Target, hydrogenase maturation protease: MSGDAHGRVLVAGIGNIFLGDDAFGVEVVRRIDPAALPARADVADYGIRGVHLAYELLDRRHDTLIMVDAMPLDGPPGTLAVLEAEPGGGTGPPCLDGHGMHPQAVLHLLHTLGGDVERVLIVGCRPAAVTERMGLSEPVAAAVDEAVRLVTELVHEVLSDRGAEYASA

Starting binder: SPPFNDKEKIYGQRKLLKNYMKYWDELEAAGKNFLEKAIKLQKVIFIGVERIKNEGVTKDDYEKILKEFQSV

In silico complex, binder last:
Amino acid sequence: MSGDAHGRVLVAGIGNIFLGDDAFGVEVVRRIDPAALPARADVADYGIRGVHLAYELLDRRHDTLIMVDAMPLDGPPGTLAVLEAEPGGGTGPPCLDGHGMHPQAVLHLLHTLGGDVERVLIVGCRPAAVTERMGLSEPVAAAVDEAVRLVTELVHEVLSDRGAEYASA
Amino acid sequence: SPPFNDKEKIYGQRKLLKNYMKYWDELEAAGKNFLEKAIKLQKVIFIGVERIKNEGVTKDDYEKILKEFQSV
């Protein structure tokens, strides 16, 4: 491994498991084998616990946050994408409606509390249906295995890049 | 009483979050109306954290903020 014991990565599954495809991020992180990840990577199911996620990032230093979440994307249901988000969560207060915890709201809360994270990635999947039912739609369920591989690859890449960047220390 | 200084704001916000997480855990364990209450509770905590950061919050104001989520 090119990096030493620099930086940590948190992989956070986000979503409401009672709302169909909104469970995507939770399902992906539940399928990740912890043994497949380096020791400096933490993986957890946060579901709708956005405040708990923000507190974890404040209490324990992570250099990179990878959020796994259902999100609007171009393409058919099940389409995957990796996006880089602004660590500060944007400007102004977040929308505080009852639709759950958005990645921007978590980052905004962290920033408000005086914390930070250097890099934020979102592994998103286009949902087919966000309705009051349990279980993923067929196209989203079919994307879960590839999403697990994608997240695993991202973790290794991020830790390798961080190590290379700070290797001279 | 004077408004919170920078150190008191940070300490107050962290304590508010610890109390929030404890109450969240109690609501989850009780089970009744958990999802609905959890969503409302999240709104209250975001508002409280913002108030502590951005408004001249006194000790009395802070104690009121601490109590607001218990009414959820």
């Amino acid at each position: 491994m090119s990096g030493d014991a620099h930086g940590r990565v948190l992989v956070a599954g986000i979503g409401n498991i009672f709302l169909g495809d909104d469970a995507f991020g939770v399902e992906v992180v539940r399928r990740i084998d912890p043994a497949a990840l380096p020791a400096r990577a933490d993986v957890a199911d946060y579901g709708i616990r956005g405040v708990h996620l923000a507190y974890e990032l404040l209490d324990r230093r992570h250099d990179t946050l990878i959020m796994v979440d259902a999100m609007p994307l171009d393409g058919p249901p099940g389409t995957l994408a990796v996006l880089e988000a602004e660590p500060g969560g944007g400007t102004g207060p977040p929308c505080l409606d009852g639709h759950g915890m958005h990645p921007q709201a978590v980052l905004h809360l962290l920033h408000t509390l005086g914390g930070d994270v250097e890099r934020v990635l979102i592994v998103g999947c286009r949902p087919a249906a966000v309705t009051e039912r349990m279980g993923l739609s067929e196209p989203v369920a079919a994307a879960v295995d590839e999403a697990v591989r994608l997240v695993t690859e991202l973790v290794h890449e991020v830790l390798s890049d961080r190590g290379a960047e700070y290797a001279s220390a | 009483s004077p408004p919170f200084n920078d150190k008191e704001k940070i300490y107050g916000q962290r304590k508010l979050l610890k109390n929030y997480m404890k109450y969240w855990d109690e609501l989850e364990a009780a089970g009744k109306n958990f999802l609905e209450k959890a969503i409302k509770l999240q709104k209250v905590i975001f508002i409280g954290v913002e108030r502590i950061k951005n408004e001249g919050v006194t000790k009395d104001d802070y104690e009121k903020i601490l109590k607001e989520f218990q009414s959820v």

Nothing was measured in the laboratory; all structures and effects on binding are computed predictions.

## Round 1: E50N

E50, in helix 2 of the binder, formed hydrogen bonds with target H108 and T112. With E50N, predicted binding was probably indistinguishable from that of the starting design, which remained the working design. The shorter asparagine lost these bonds and only grazed T112, suggesting that they contributed little net stability.

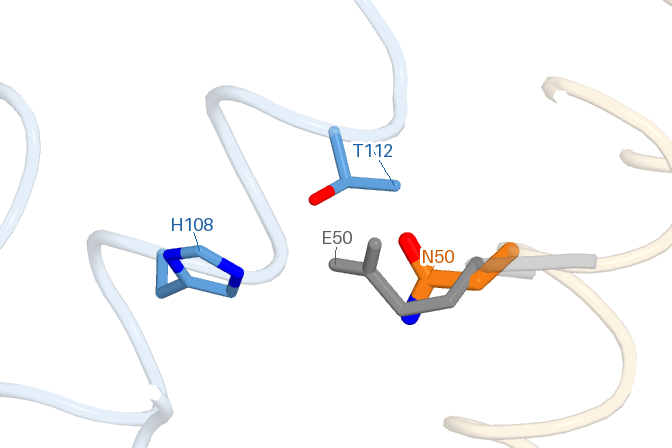
E50N beside target H108 and T112, with the old side chain in gray, the new one in orange and target residues in blue. Throughout, dashed lines are the polar contacts of just the one model drawn; the text goes by what most predictions agree on, which may be fewer bonds.

## Round 2: V49H

Binder V49, also in helix 2, rested against target L109, T112 and L113. Under V49H, the modelled affinity fell sharply, and valine was retained. The variant could not be placed reliably on the target. A larger, more polar imidazole ring probably fitted poorly against this leucine-rich helical surface.

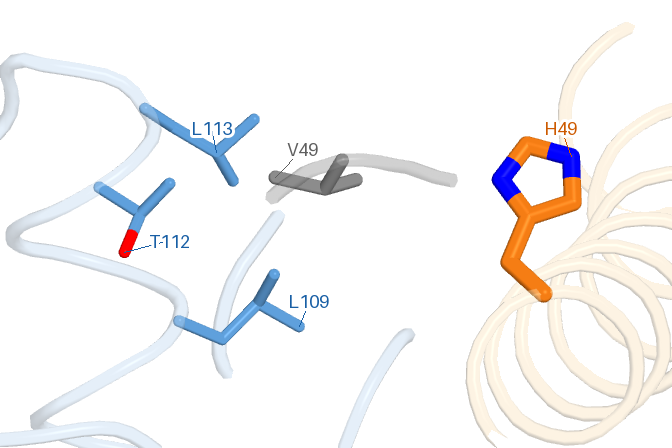
V49H superimposed on the earlier design's pose, with target L109, T112 and L113.

## Round 3: E28R

This round concerned E28R, which reversed the charge of a binder helix 1 residue that formed a salt bridge with target R49. The substitution was predicted to hurt binding and was dropped. No dependable binding geometry emerged, but exchanging an attractive ion pair for two neighbouring positive charges was a likely cause.

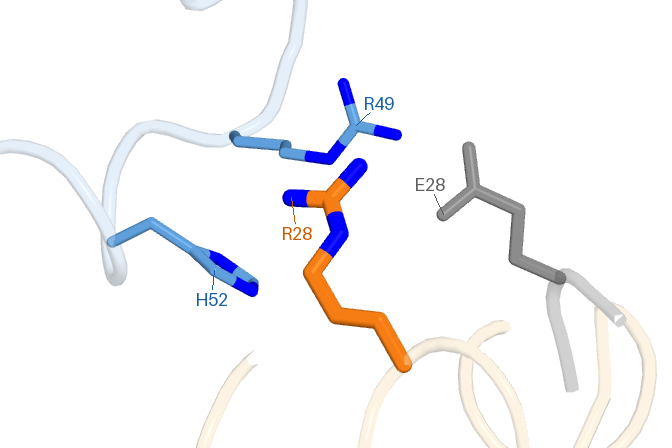
E28R overlaid on the earlier design's pose, near target R49 and H52.

## Round 4: M21L

M21, in binder helix 1, lay against target H52 and Y55. The modelled interface after M21L was more stable, and the variant became the working design. Leucine kept the same partners, while binder K18 lost its contact with Y55. The contacts alone did not explain the gain; leucine, being less flexible than methionine, may have covered the two rings at a smaller entropic cost.

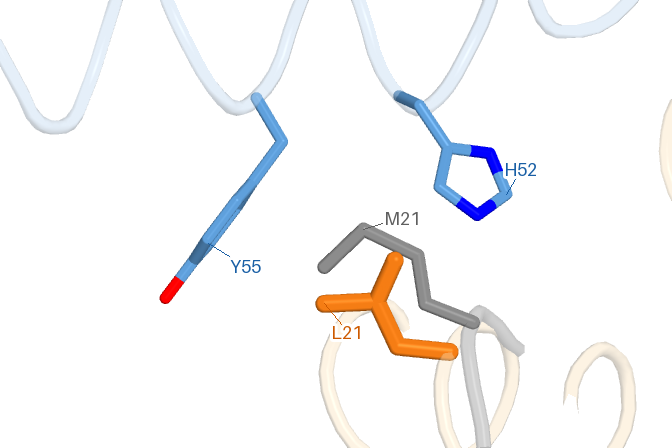
M21L with target H52 and Y55.

## Round 5: I39L

Binder I39, in helix 2, contacted G98 in a target loop. Following I39L, predicted binding was essentially unaltered, so the working design kept isoleucine. Leucine made only glancing contact with target I48, G98 and H99. The two isomers, alike in size and hydrophobicity, appeared interchangeable in this background.

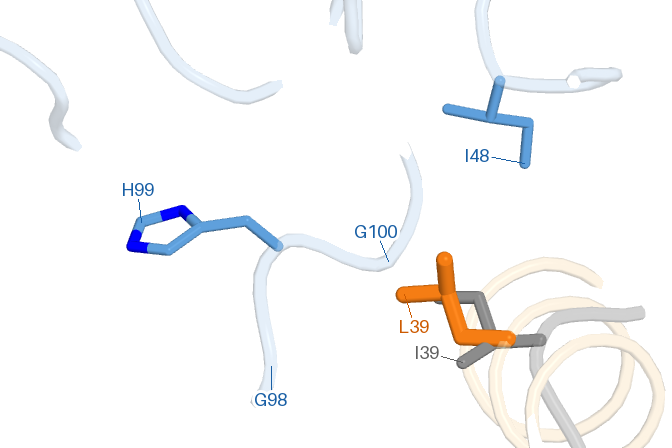
I39L among target I48, G98, H99 and G100.

## Round 6: I45F

I45, in binder helix 2, sat against target V51. The I45F variant was predicted to bind more tightly than the working design, and the substitution was carried forward with M21L. Phenylalanine retained V51 and also reached target L109, so the larger ring plausibly bridged the two hydrophobic residues.

Other contacts changed too. Binder R14 came to rest on target L113 and hydrogen-bonded to its backbone. Binder Q13 lost its packing against L113, binder Y20 its contact with target H52, and binder Q42 its hydrogen bond to the backbone of target I48.

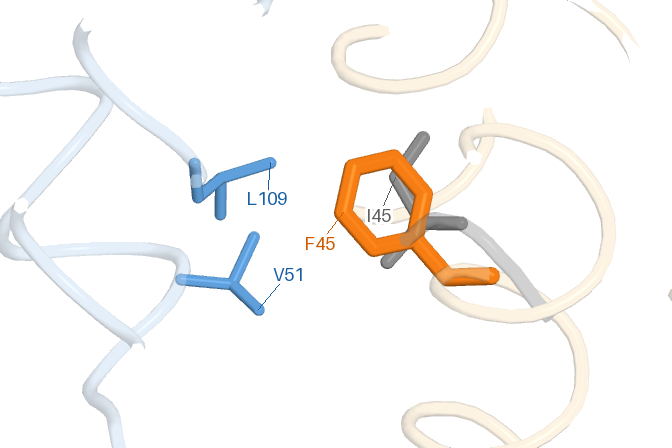
I45F with target V51 and L109.

## Round 7: Q42K

Binder Q42, in helix 2, was in contact with target V51 and M101. Under Q42K, computed affinity dropped steeply, and glutamine stayed. The bound arrangement was uncertain. These nonpolar neighbours probably accommodated a neutral amide more readily than a lysine charge, which is costly to remove from water.

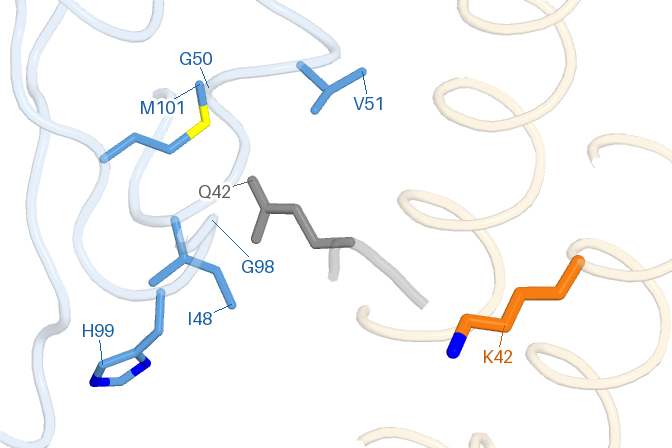
Q42K placed on the earlier design's pose, with target residues including I48, V51 and M101.

## Round 8: E50Y

The next substitution, E50Y, replaced a binder glutamate that by then only brushed target H108. It was predicted to impair binding severely and was not kept. Tyrosine found no lasting partner on the target, and binder R14 lost its packing against target L113. Because asparagine had been tolerated here, the bulky ring was a likelier cause than the loss of charge.

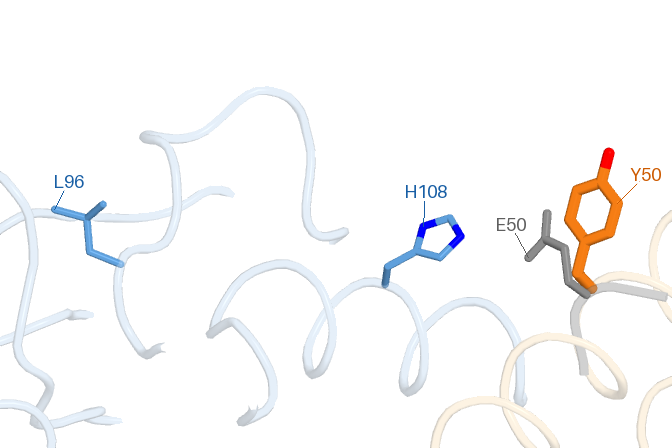
E50Y near target L96 and H108.

## Round 9: L21K

Binder L21 covered target H52 and Y55 from helix 1. After L21K, the interface was expected to be far less stable, and leucine was retained. The lysine variant had no well-defined position on the target. Since methionine and leucine had both fitted against these rings, the site appeared to prefer a nonpolar side chain to a charged one.

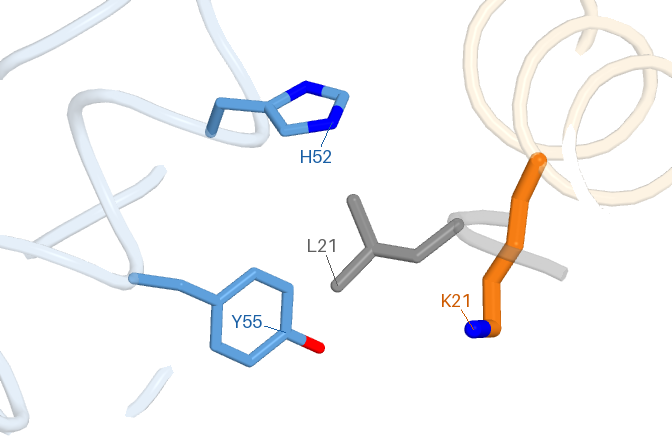
L21K with target H52 and Y55.

## Round 10: Q13S

Q13, in binder helix 1, made only marginal contact with target T112 and L113. Following Q13S, predicted binding was greatly reduced, and the substitution was discarded. No reliable complex was obtained, and the slight contacts of glutamine did not account for so large a loss. Serine's lower helix propensity may have contributed.

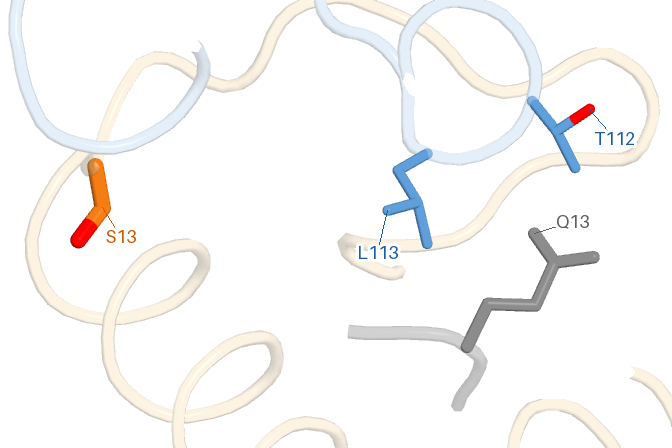
Q13S superimposed on the earlier design's pose, beside target T112 and L113.

## Round 11: I39S

In the working design, binder I39 leaned on target H99. I39S gave a much looser complex by prediction and was set aside. Its geometry could not be assigned with confidence. Given that leucine had been tolerated, the small, polar serine probably removed hydrophobic bulk needed against the target's loops.

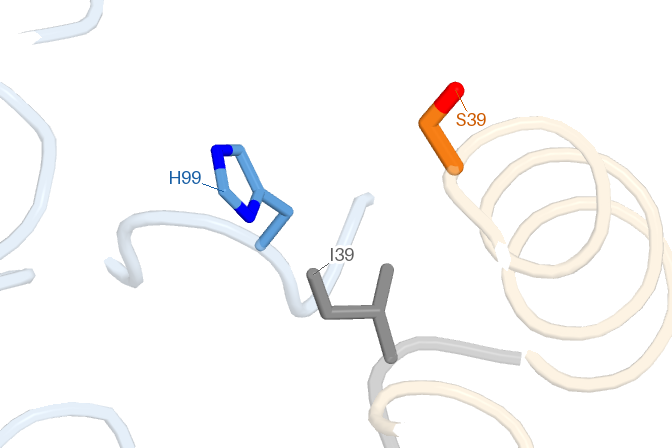
I39S overlaid on the earlier design's pose, next to target H99.

## Round 12: R14W/Q42Y

In helix 1, binder R14 lay on target L113 and hydrogen-bonded to its backbone; in helix 2, binder Q42 met target V51 and M101. Under R14W/Q42Y, modelled affinity moved far downward, and neither substitution was kept. The variant's placement was unresolved. Tryptophan may have forfeited the backbone bond, or tyrosine may have crowded its site, but the two effects could not be separated.

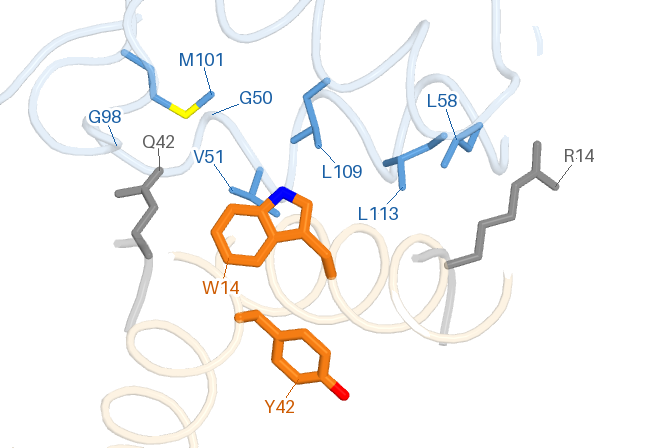
R14W/Q42Y placed on the earlier design's pose, with target residues including V51, L58, M101 and L113.

## Round 13: G12Y/I39L

This round paired G12Y, at a binder helix 1 position with no persistent target contact, with I39L, where the binder's isoleucine touched target H99. Together they were predicted to help binding greatly, and both entered the working design. L39 settled against target I48, whereas Y12, like the glycine before it, had no consistent partner.

These contacts did not readily explain the size of the gain. Replacing a flexible glycine may have stabilized helix 1, and leucine may have fitted better with F45 present. I39L alone had been neutral in round 5, but that preceded I45F, so neither substitution could be credited individually.

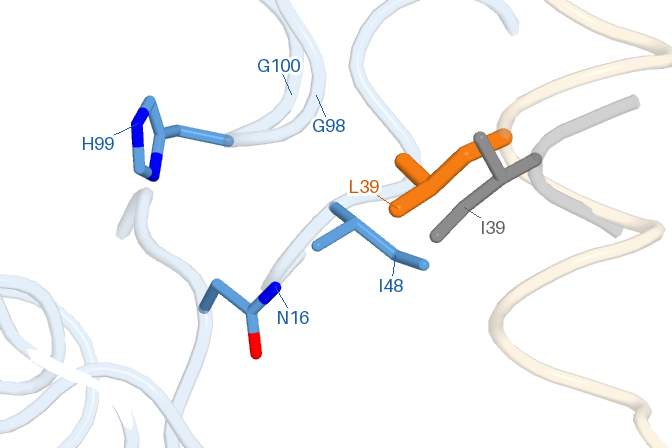
I39L with target N16, I48, G98, H99 and G100.

## Round 14: K53Q

Binder K53, in helix 2, lightly touched target H108 and T112. The computed interface after K53Q was about as stable as before, and lysine remained in the working design. Glutamine kept only a faint contact with T112, consistent with a peripheral position where the positive charge mattered little.

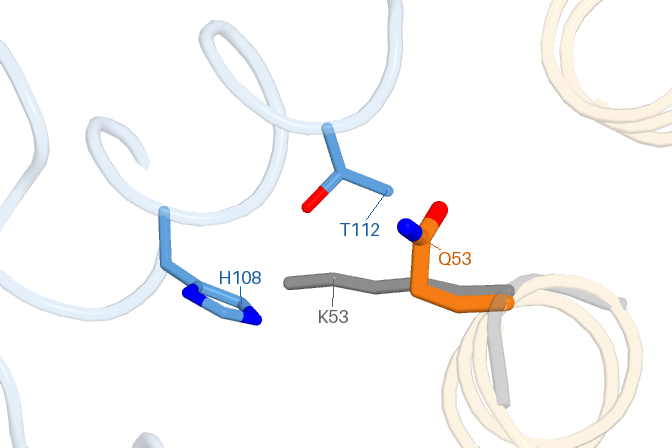
K53Q near target H108 and T112.

## Round 15: Y20W/L39K

Binder Y20, in helix 1, contacted target V51, and binder L39 contacted target I48. Following Y20W/L39K, predicted binding was reduced, and the pair was rejected. W20 reached both V51 and H52 of the target, while K39 made no sustained contact. Loss of nonpolar packing at position 39 would agree with the I39S result, although the effect of tryptophan alone remained unknown.

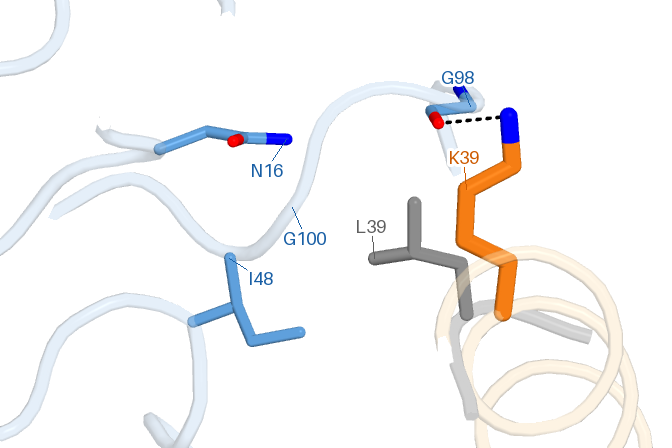
L39K with target N16, I48, G98 and G100.

## Round 16: E50F

At this stage, binder E50 lay against target P93 and hydrogen-bonded to target H108. The E50F variant was predicted to bind far more loosely than the working design and was not adopted. Phenylalanine did not engage the target stably, the binder shifted, and binder L17 lost contact with target L113. As with tyrosine, an aromatic ring at this position seemed to disturb packing elsewhere without adding any of its own.

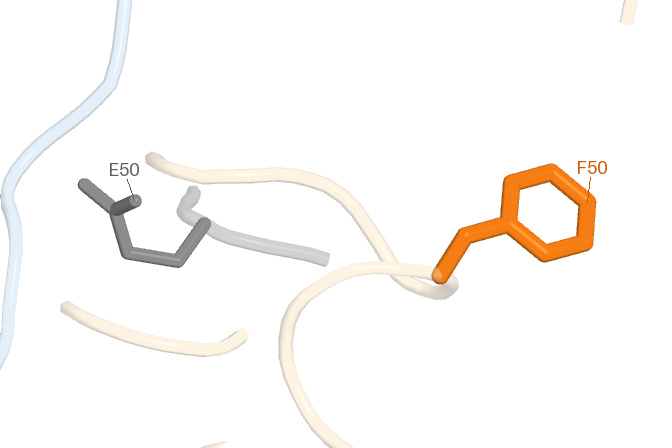
E50F, with the earlier binder superimposed on the new pose and no target residue near enough to be drawn.

## Final design and target preferences

The best design overall was that of round 13, carrying G12Y/M21L/I39L/I45F. It was predicted to bind far better than the starting design, and its interface was modelled with confidence.

Final binder: SPPFNDKEKIYYQRKLLKNYLKYWDELEAAGKNFLEKALKLQKVFFIGVERIKNEGVTKDDYEKILKEFQSV

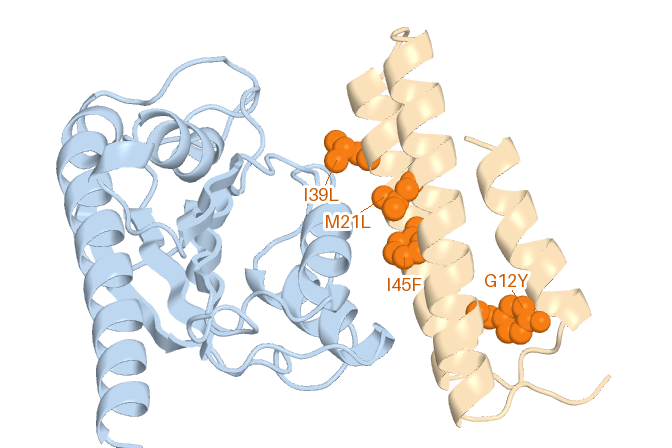
The final complex, with the target in pale blue, the binder in pale orange and the side chains that differ from the start as orange spheres.

The predictions favored a largely hydrophobic face spread across two binder helices. On helix 1, L17, Y20, L21 and W24 covered the target surface formed by I48, R49, V51, H52 and Y55, while R14 contacted target L58 and L113 and bonded to the L113 backbone. On helix 2, L35 and L39 met target F18 and I48, respectively, and Q42 met V51 and M101. Binder F45, F46 and V49 converged on target L109, with F46 also reaching P94, L96, M101 and H108. Binder positions 17, 24, 35 and 46 were never varied, so their importance was inferred from contacts alone.

The preferred binder side chains were leucine at 21, leucine or isoleucine at 39, phenylalanine at 45 and a small nonpolar residue such as valine at 49. The predictions also favored keeping glutamine at 13 and 42, an acidic residue at 28 near target R49, and a modestly sized polar residue at 50. Tyrosine at 12 was favored in combination with L39, and position 53 accepted either lysine or glutamine. They argued against lysine at 21 or 42, arginine at 28, histidine at 49, serine at 13 or 39, and aromatic rings at 50, as well as the pairs R14W/Q42Y and Y20W/L39K.